# A minibinder against a CRM domain-containing protein from Bacillales

A phenylalanine on a strand of the target, a CRM domain-containing protein from Bacillales, marks the site studied here. Loops flank the strand, and a neighbouring helix presents both polar and nonpolar side chains. All structures were models, and every gain, loss or retention of binding was assessed by computation rather than measured.

Target sequence: MLTATQKRFLRKEAHNIQPIFQVGKGSVSPNLIIQVKEALEARELIKISILQNCEEDKQTVAEKISSRTGADIVQVIGRTIILYKTSVNKQQIKLP

The starting minibinder, 68 residues long: GEEEEFSEEQRELLRELFRLALNRVRRLAERGLEEEAREVMEDLRDNFGDYFEALMREEGLLEEEEED

This is the structural model for those sequences.
Amino acid sequence: MLTATQKRFLRKEAHNIQPIFQVGKGSVSPNLIIQVKEALEARELIKISILQNCEEDKQTVAEKISSRTGADIVQVIGRTIILYKTSVNKQQIKLP
Amino acid sequence: GEEEEFSEEQRELLRELFRLALNRVRRLAERGLEEEAREVMEDLRDNFGDYFEALMREEGLLEEEEED
């Protein structure tokens, strides 16, 4: 579980990251979960945007992705979800 | 820092992720699971957003330009 200091650090690290996936009408599909897992293994910290045509609210989307991928939710702000998960094979981010 | 450095890193990440997904599509199609393969491809189009067409072109899969 991330500490408050770790979340603050990750929010700063995510500032320059652009969303790599967008979530729209299909919401959280099984294929999205696979894609997010692969992205987290590759980069550990990712940003996902939620399009206005998404039927589910952003908190529900974030919780579904978090629970199904095992990622920590760093922040849900605006229509953006920031996720973190330490990589099994290629740790890159050194948490405080 | 330099926005172009982050853009290059993002492109490399997107290429890696896209190829992993195409491998899933390919394996599903090889098993005769065409509806499942179509669902993955539709998700790629939706989830990669503006990057989808560029990534398809890089893989040589864009319909109008696929000729090899």

In the starting model, the binder's first helix lay against the target's Ile20 and Phe21 and against the target helix bearing Glu38, Ala39 and Arg43. The binder's second helix met the target's Gln22, Ser29, Asn31 and Gln35. Each design was made from the best one so far, called the template, and compared with it. Replacements always refer to the binder.

## The N-terminal loop and the end of the second helix

The first design carried F6P, in the loop leading into the first helix, where Phe6 had rested against target Asn16. It was a better predicted binder and became the template. Pro6 only grazed target Gln18, so the contacts did not explain the gain. Proline restricts the backbone and may have steadied the loop.

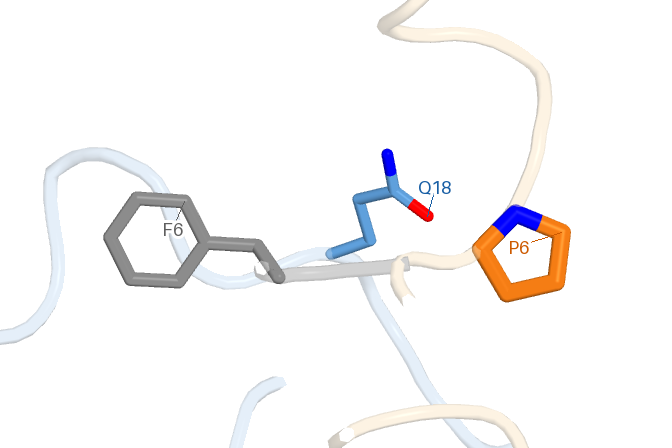
F6P near target Gln18, with the old binder laid onto the new pose, the old side chain in gray, the new one in orange and target residues in blue. Dashes in these pictures mark polar contacts in a single prediction; the text follows the consensus of the predictions, so the two can differ.

L44F enlarged a second-helix leucine that had made only glancing contact with target Gln35. The replacement was predicted to weaken binding and was not kept. Phe44 settled against Gln35, and binder Phe48 and Tyr51 reached target Ile20. However, binder Leu17 left target Phe21, and hydrogen bonds from binder Gln10 and Asp46 disappeared. The ring seemed to have been accommodated by shifting the interface.

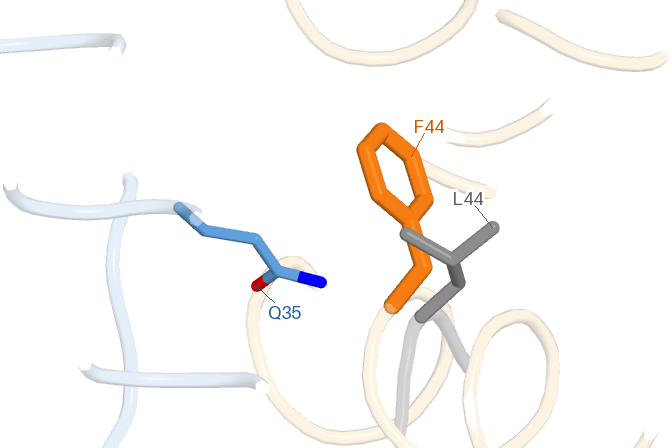
L44F beside target Gln35.

G49T added a side chain in the loop after the second helix, where Gly49 had scarcely met target Gln22. This design was a far poorer predicted binder. Thr49 lay against target Pro19, Ile20 and Phe21 and hydrogen-bonded to the Pro19 backbone, which binder Gln10 no longer did. The added contacts may have come at the price of crowding, or of a backbone shape that glycine adopts more easily.

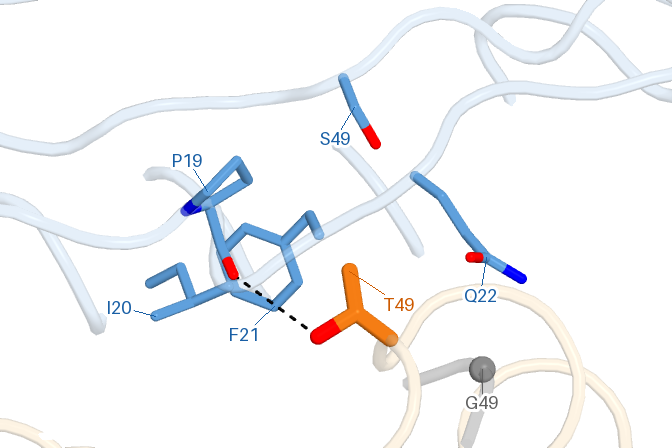
G49T with target Pro19, Ile20, Phe21, Gln22 and Ser49.

## The first helix against target Ile20 and Phe21

In L14F, an aromatic ring took the place of a leucine that packed against target Ile20. It was predicted to impair binding severely. Phe14 still touched Ile20, but binder Leu17 moved from target Phe21 toward Ile20, and binder Gln10 lost its hydrogen bond. The position appeared sensitive to shape, since a larger hydrophobic group disturbed its neighbours without finding a new partner.

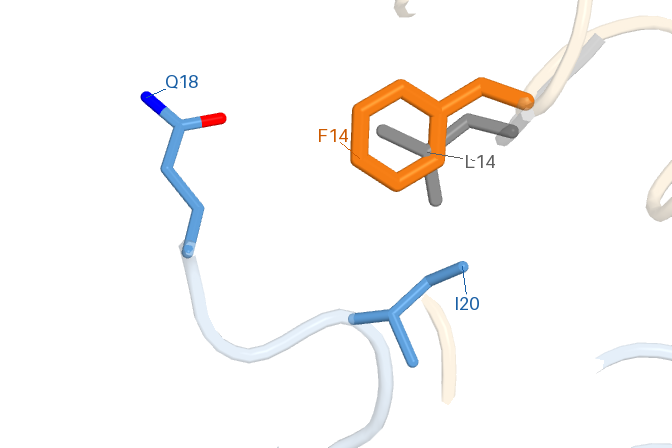
L14F with target Gln18 and Ile20.

L14I+L17F altered both that leucine and Leu17, which had lain against target Phe21, Glu38 and Ala39. The pair was predicted to diminish binding greatly. Ile14 retained the Ile20 contact, and Phe17 added target Ile20 and Ala42 to the leucine's partners, while binder Gln10 and Asp46 lost their hydrogen bonds. Either the branching of isoleucine next to the backbone or the bulk of phenylalanine could have been responsible.

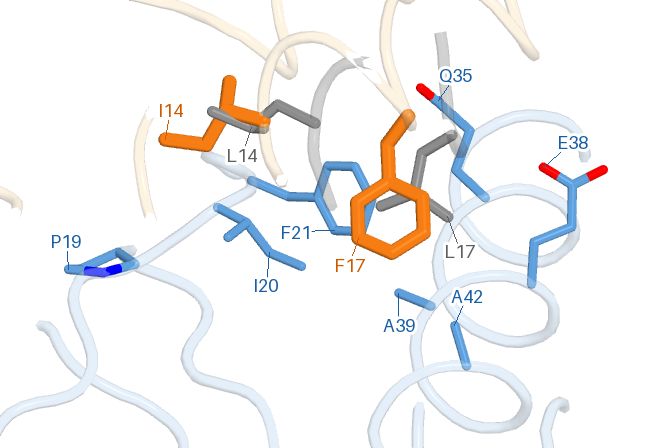
L14I+L17F with target Pro19, Ile20, Phe21, Gln35, Glu38, Ala39 and Ala42.

## The polar patch at target Ser29 and Asn31

D43E lengthened a second-helix aspartate that hydrogen-bonded to target Ser29 and Asn31 and also packed against the latter. Predicted binding was essentially unchanged, and the template stood. Glu43 kept both hydrogen bonds but not the packing, suggesting that this patch could accept a carboxylate at either length.

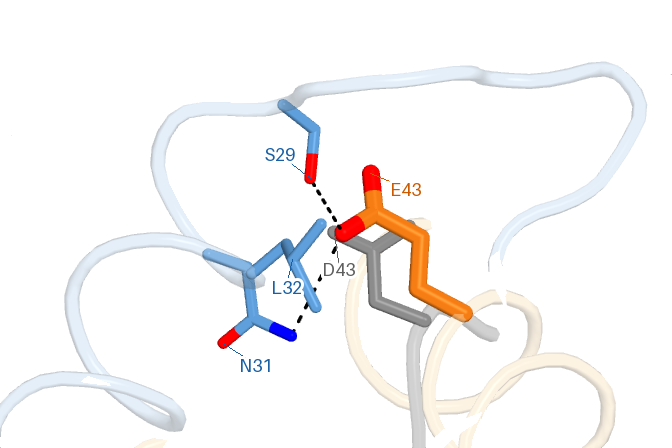
D43E with target Ser29, Asn31 and Leu32.

D43N removed the charge from the same partner of Ser29 and Asn31 while preserving its size. The design was about level with the template by the score and was not adopted. Asn43 leaned on target Asn31 without either hydrogen bond. Those bonds therefore seemed to add little, as can happen where water competes for the same polar groups.

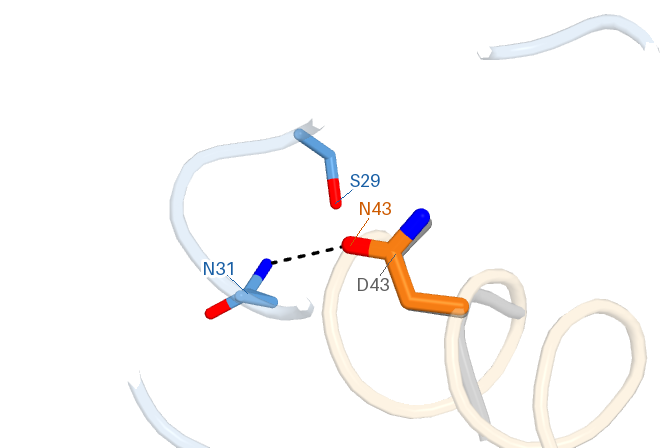
D43N with target Ser29 and Asn31.

## The first helix against the target helix

L13F+D43E combined the longer acid at Ser29 and Asn31 with a replacement of Leu13, which had touched target Ile20 and Arg43. It was predicted to leave binding much as it was, so neither replacement was retained. Glu43 again made its hydrogen bonds, and Phe13 extended the leucine's reach to target Ala39 and Ile46. There was apparently room for a ring here.

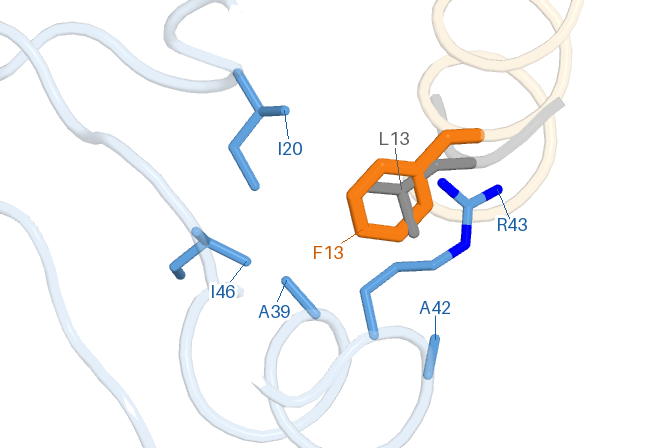
L13F, from the design L13F+D43E, with target Ile20, Ala39, Ala42, Arg43 and Ile46.

L13Q+L17Y placed polar groups at two leucines, the one touching target Ile20 and Arg43 and the one touching target Phe21, Glu38 and Ala39. The result was a much poorer predicted binder. The complex could not be modelled reliably, so no new contacts could be assigned. A disrupted hydrophobic face was a plausible cause, although this design could not separate the two replacements.

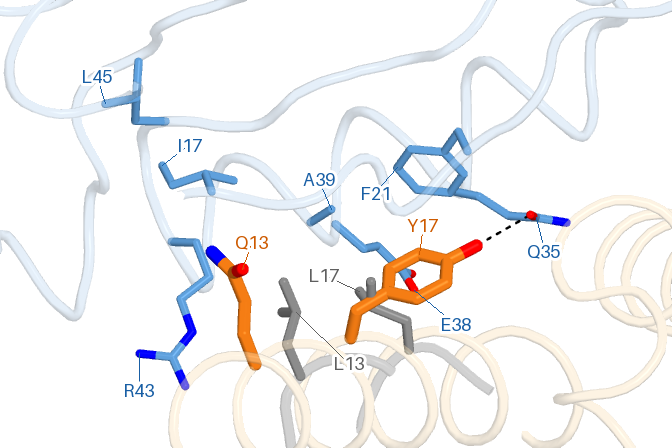
L13Q+L17Y in an uncertain model, with target Ile17, Phe21, Gln35, Glu38, Ala39, Arg43 and Leu45.

L17Y was then made alone, changing only the leucine against target Phe21, Glu38 and Ala39. It was predicted to weaken binding sharply, and again no trustworthy arrangement of the two chains emerged. Tyrosine was thus sufficient for a large predicted loss, perhaps because its ring and hydroxyl did not fit a small, largely nonpolar space.

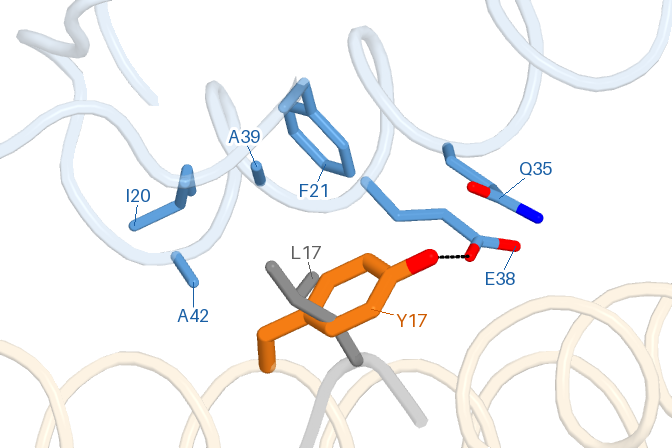
L17Y in an uncertain model, with target Ile20, Phe21, Gln35, Glu38, Ala39 and Ala42.

E3D+L17Q put glutamine in place of that same leucine and shortened Glu3, a loop residue with no stable target partner. This design was far inferior by the score. Asp3 just brushed target Gln18. Gln17 stayed against target Glu38 and Ala39 and hydrogen-bonded to the Ala39 backbone, but lost Phe21, while binder Gln10 exchanged its hydrogen bond for a contact with target Ile17. Giving up hydrophobic packing on Phe21 was the likelier cause, though E3D was not tested separately.

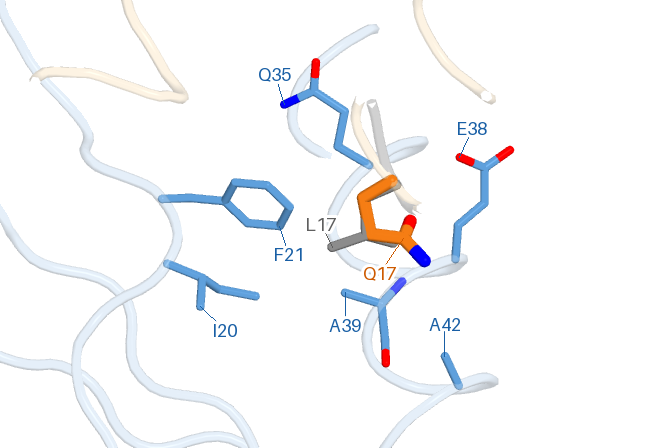
L17Q, from the design E3D+L17Q, with target Ile20, Phe21, Gln35, Glu38, Ala39 and Ala42.

## The target segment from Gln18 to Gln22

Q10T shortened a residue early in the first helix. Gln10 had packed against target Gln18 and Ile20 and hydrogen-bonded to the backbone of target Pro19. The replacement was predicted to improve binding, and the design, now carrying F6P+Q10T, became the template. Thr10 hydrogen-bonded to Gln18, as did the backbone of binder Ser7. The shorter side chain may have let the start of the helix settle against Gln18. The Pro19 bond was evidently dispensable, so its loss was unlikely to explain the earlier setbacks by itself.

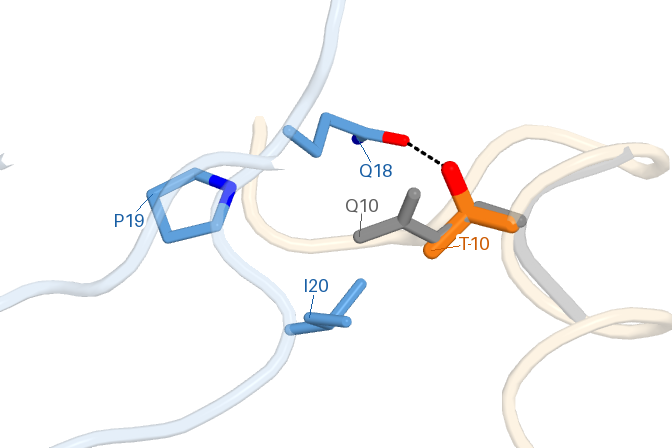
Q10T with target Gln18, Pro19 and Ile20.

G49F introduced a large ring at the loop glycine that lay just within reach of target Gln22. It was predicted to impair binding heavily. Phe49 touched target Pro19, Ile20, Phe21, Gln22 and Ser49, but binder Asn47 lost its side-chain hydrogen bond to the Gln22 backbone. Threonine and phenylalanine had now both added contacts and fared badly, suggesting a need for glycine's small size or flexibility.

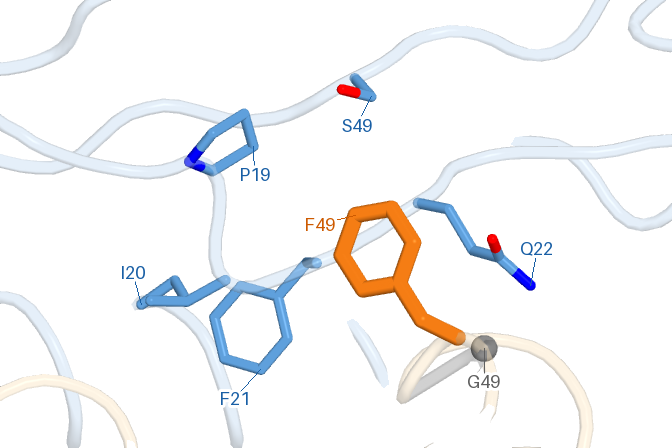
G49F with target Pro19, Ile20, Phe21, Gln22 and Ser49.

## Along the target helix from Ile34 to Arg43

L13F was next made by itself, at the leucine touching target Ile20 and Arg43. The design was neither a better nor a poorer predicted binder and was set aside. Phe13 once more added target Ala39 and Ile46, while the backbone of binder Glu9 lost a hydrogen bond to Arg43. The broader packing may simply have offset that loss.

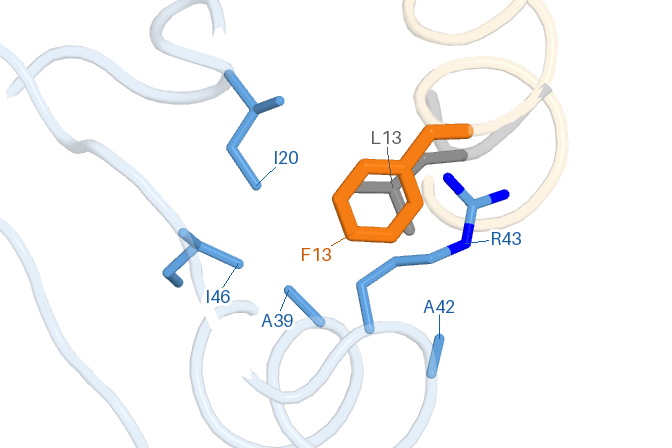
L13F with target Ile20, Ala39, Ala42, Arg43 and Ile46.

E5Q+R24E neutralized loop residue Glu5, whose backbone hydrogen-bonded to target Gln18, and reversed the charge of Arg24, which lay against target Ile34. Together they were predicted to diminish binding drastically, and the binder's placement became too uncertain to interpret. Arg24 had formed a salt bridge with target Glu38 in the starting model, so repulsion between two acids was a reasonable explanation. A contribution from E5Q could not be excluded.

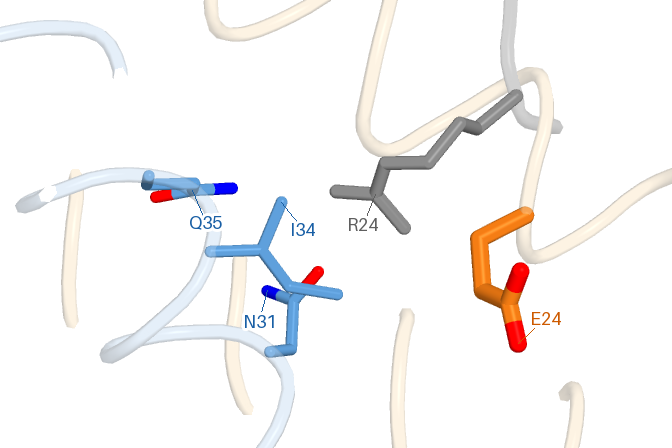
R24E, from an uncertain model of E5Q+R24E, with target Asn31, Ile34 and Gln35.

L13N put a small amide where leucine had spanned target Ile20 and Arg43. This design was inferior by the score. Asn13 remained against Arg43 but no longer reached Ile20. Taken with the tolerance of phenylalanine, this suggested that the position needed a hydrophobic side chain large enough to cover Ile20.

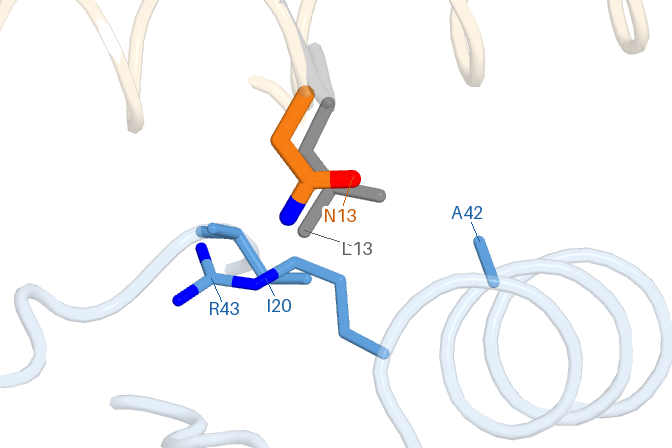
L13N with target Ile20, Ala42 and Arg43.

E12W+L17E replaced Glu12, in marginal contact with target Arg43, and the leucine lying against target Phe21, Glu38 and Ala39. The combination was predicted to weaken binding greatly and gave no dependable model of the complex. Glu17 would have brought a negative charge into a nonpolar contact beside the acidic Glu38. That reading agreed with the other designs altered at position 17, but the tryptophan's share remained unknown.

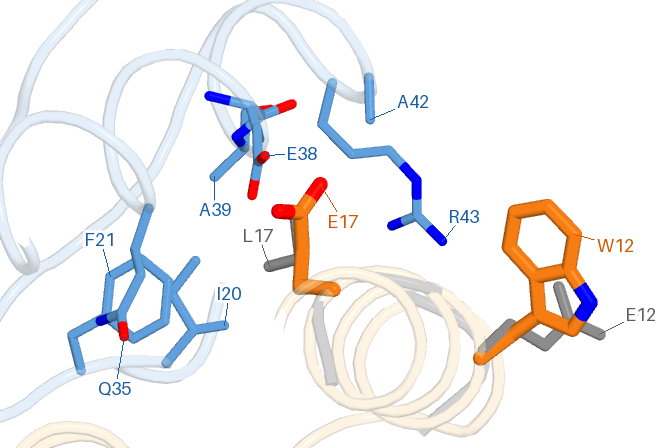
E12W+L17E laid onto the template's pose, with target Ile20, Phe21, Gln35, Glu38, Ala39, Ala42 and Arg43.

## The target loop from Gly24 to Gly26

E3F+D46E changed Glu3, which had no regular partner on the target, and Asp46 in the second helix, whose backbone hydrogen-bonded to target Gln22. The pair was predicted to boost binding, and this design became the template. Phe3 made no lasting contact. Glu46 packed against target Gly24 and hydrogen-bonded to the backbone of Gly24, Lys25 and Gly26, in place of the Gln22 bond. Consecutive backbone NH groups can cradle a carboxylate, and the extra methylene probably brought this one within range. The contacts pointed to D46E, although neither replacement was made alone.

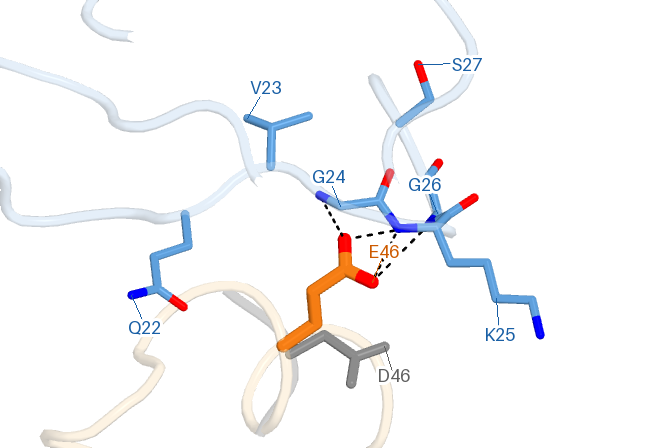
D46E, from the design E3F+D46E, with target Gln22, Val23, Gly24, Lys25, Gly26 and Ser27.

## The resulting interface

The best design overall carried E3F+F6P+Q10T+D46E. It was a far better predicted binder than the starting design, and its interface was modelled with confidence.

Final sequence: GEFEEPSEETRELLRELFRLALNRVRRLAERGLEEEAREVMEDLRENFGDYFEALMREEGLLEEEEED

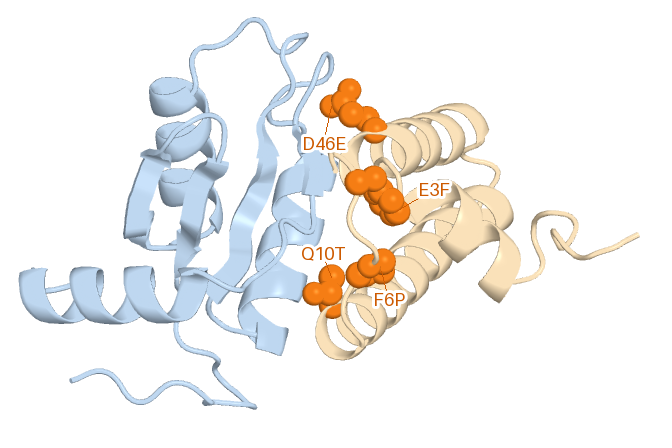
The whole final complex, with the target in pale blue, the binder in pale orange and the side chains that differ from the start as orange spheres.

The predictions favored a closely fitted hydrophobic centre, with binder Leu13 and Leu14 on target Ile20, Leu17 against target Phe21, Glu38 and Ala39, and Phe48 on Phe21. Position 13 accepted leucine or phenylalanine but not asparagine. Positions 14 and 17 did best as leucine, and every design that altered either was a far poorer predicted binder, although several carried a second replacement.

Around this centre, the models favored polar side chains of suitable reach: threonine at binder position 10 for target Gln18 and, with less certainty, glutamate at 46 for the target's Gly24 to Gly26 backbone. Proline was preferred to phenylalanine at 6. In the final model, binder Asn47 hydrogen-bonded to target Gln22 and Gln35, and binder Glu9 and Arg24 formed salt bridges with target Arg43 and Glu38, respectively. Binder position 43 accepted aspartate, glutamate or asparagine about equally.

The predictions argued against replacing binder Gly49, against aromatic bulk at 14 or 44, against tyrosine and probably other polar or bulky residues at 17, and tentatively against an acid at 24. On this target, extra contacts were a poor guide to predicted binding when the side chain making them disturbed the surrounding fit.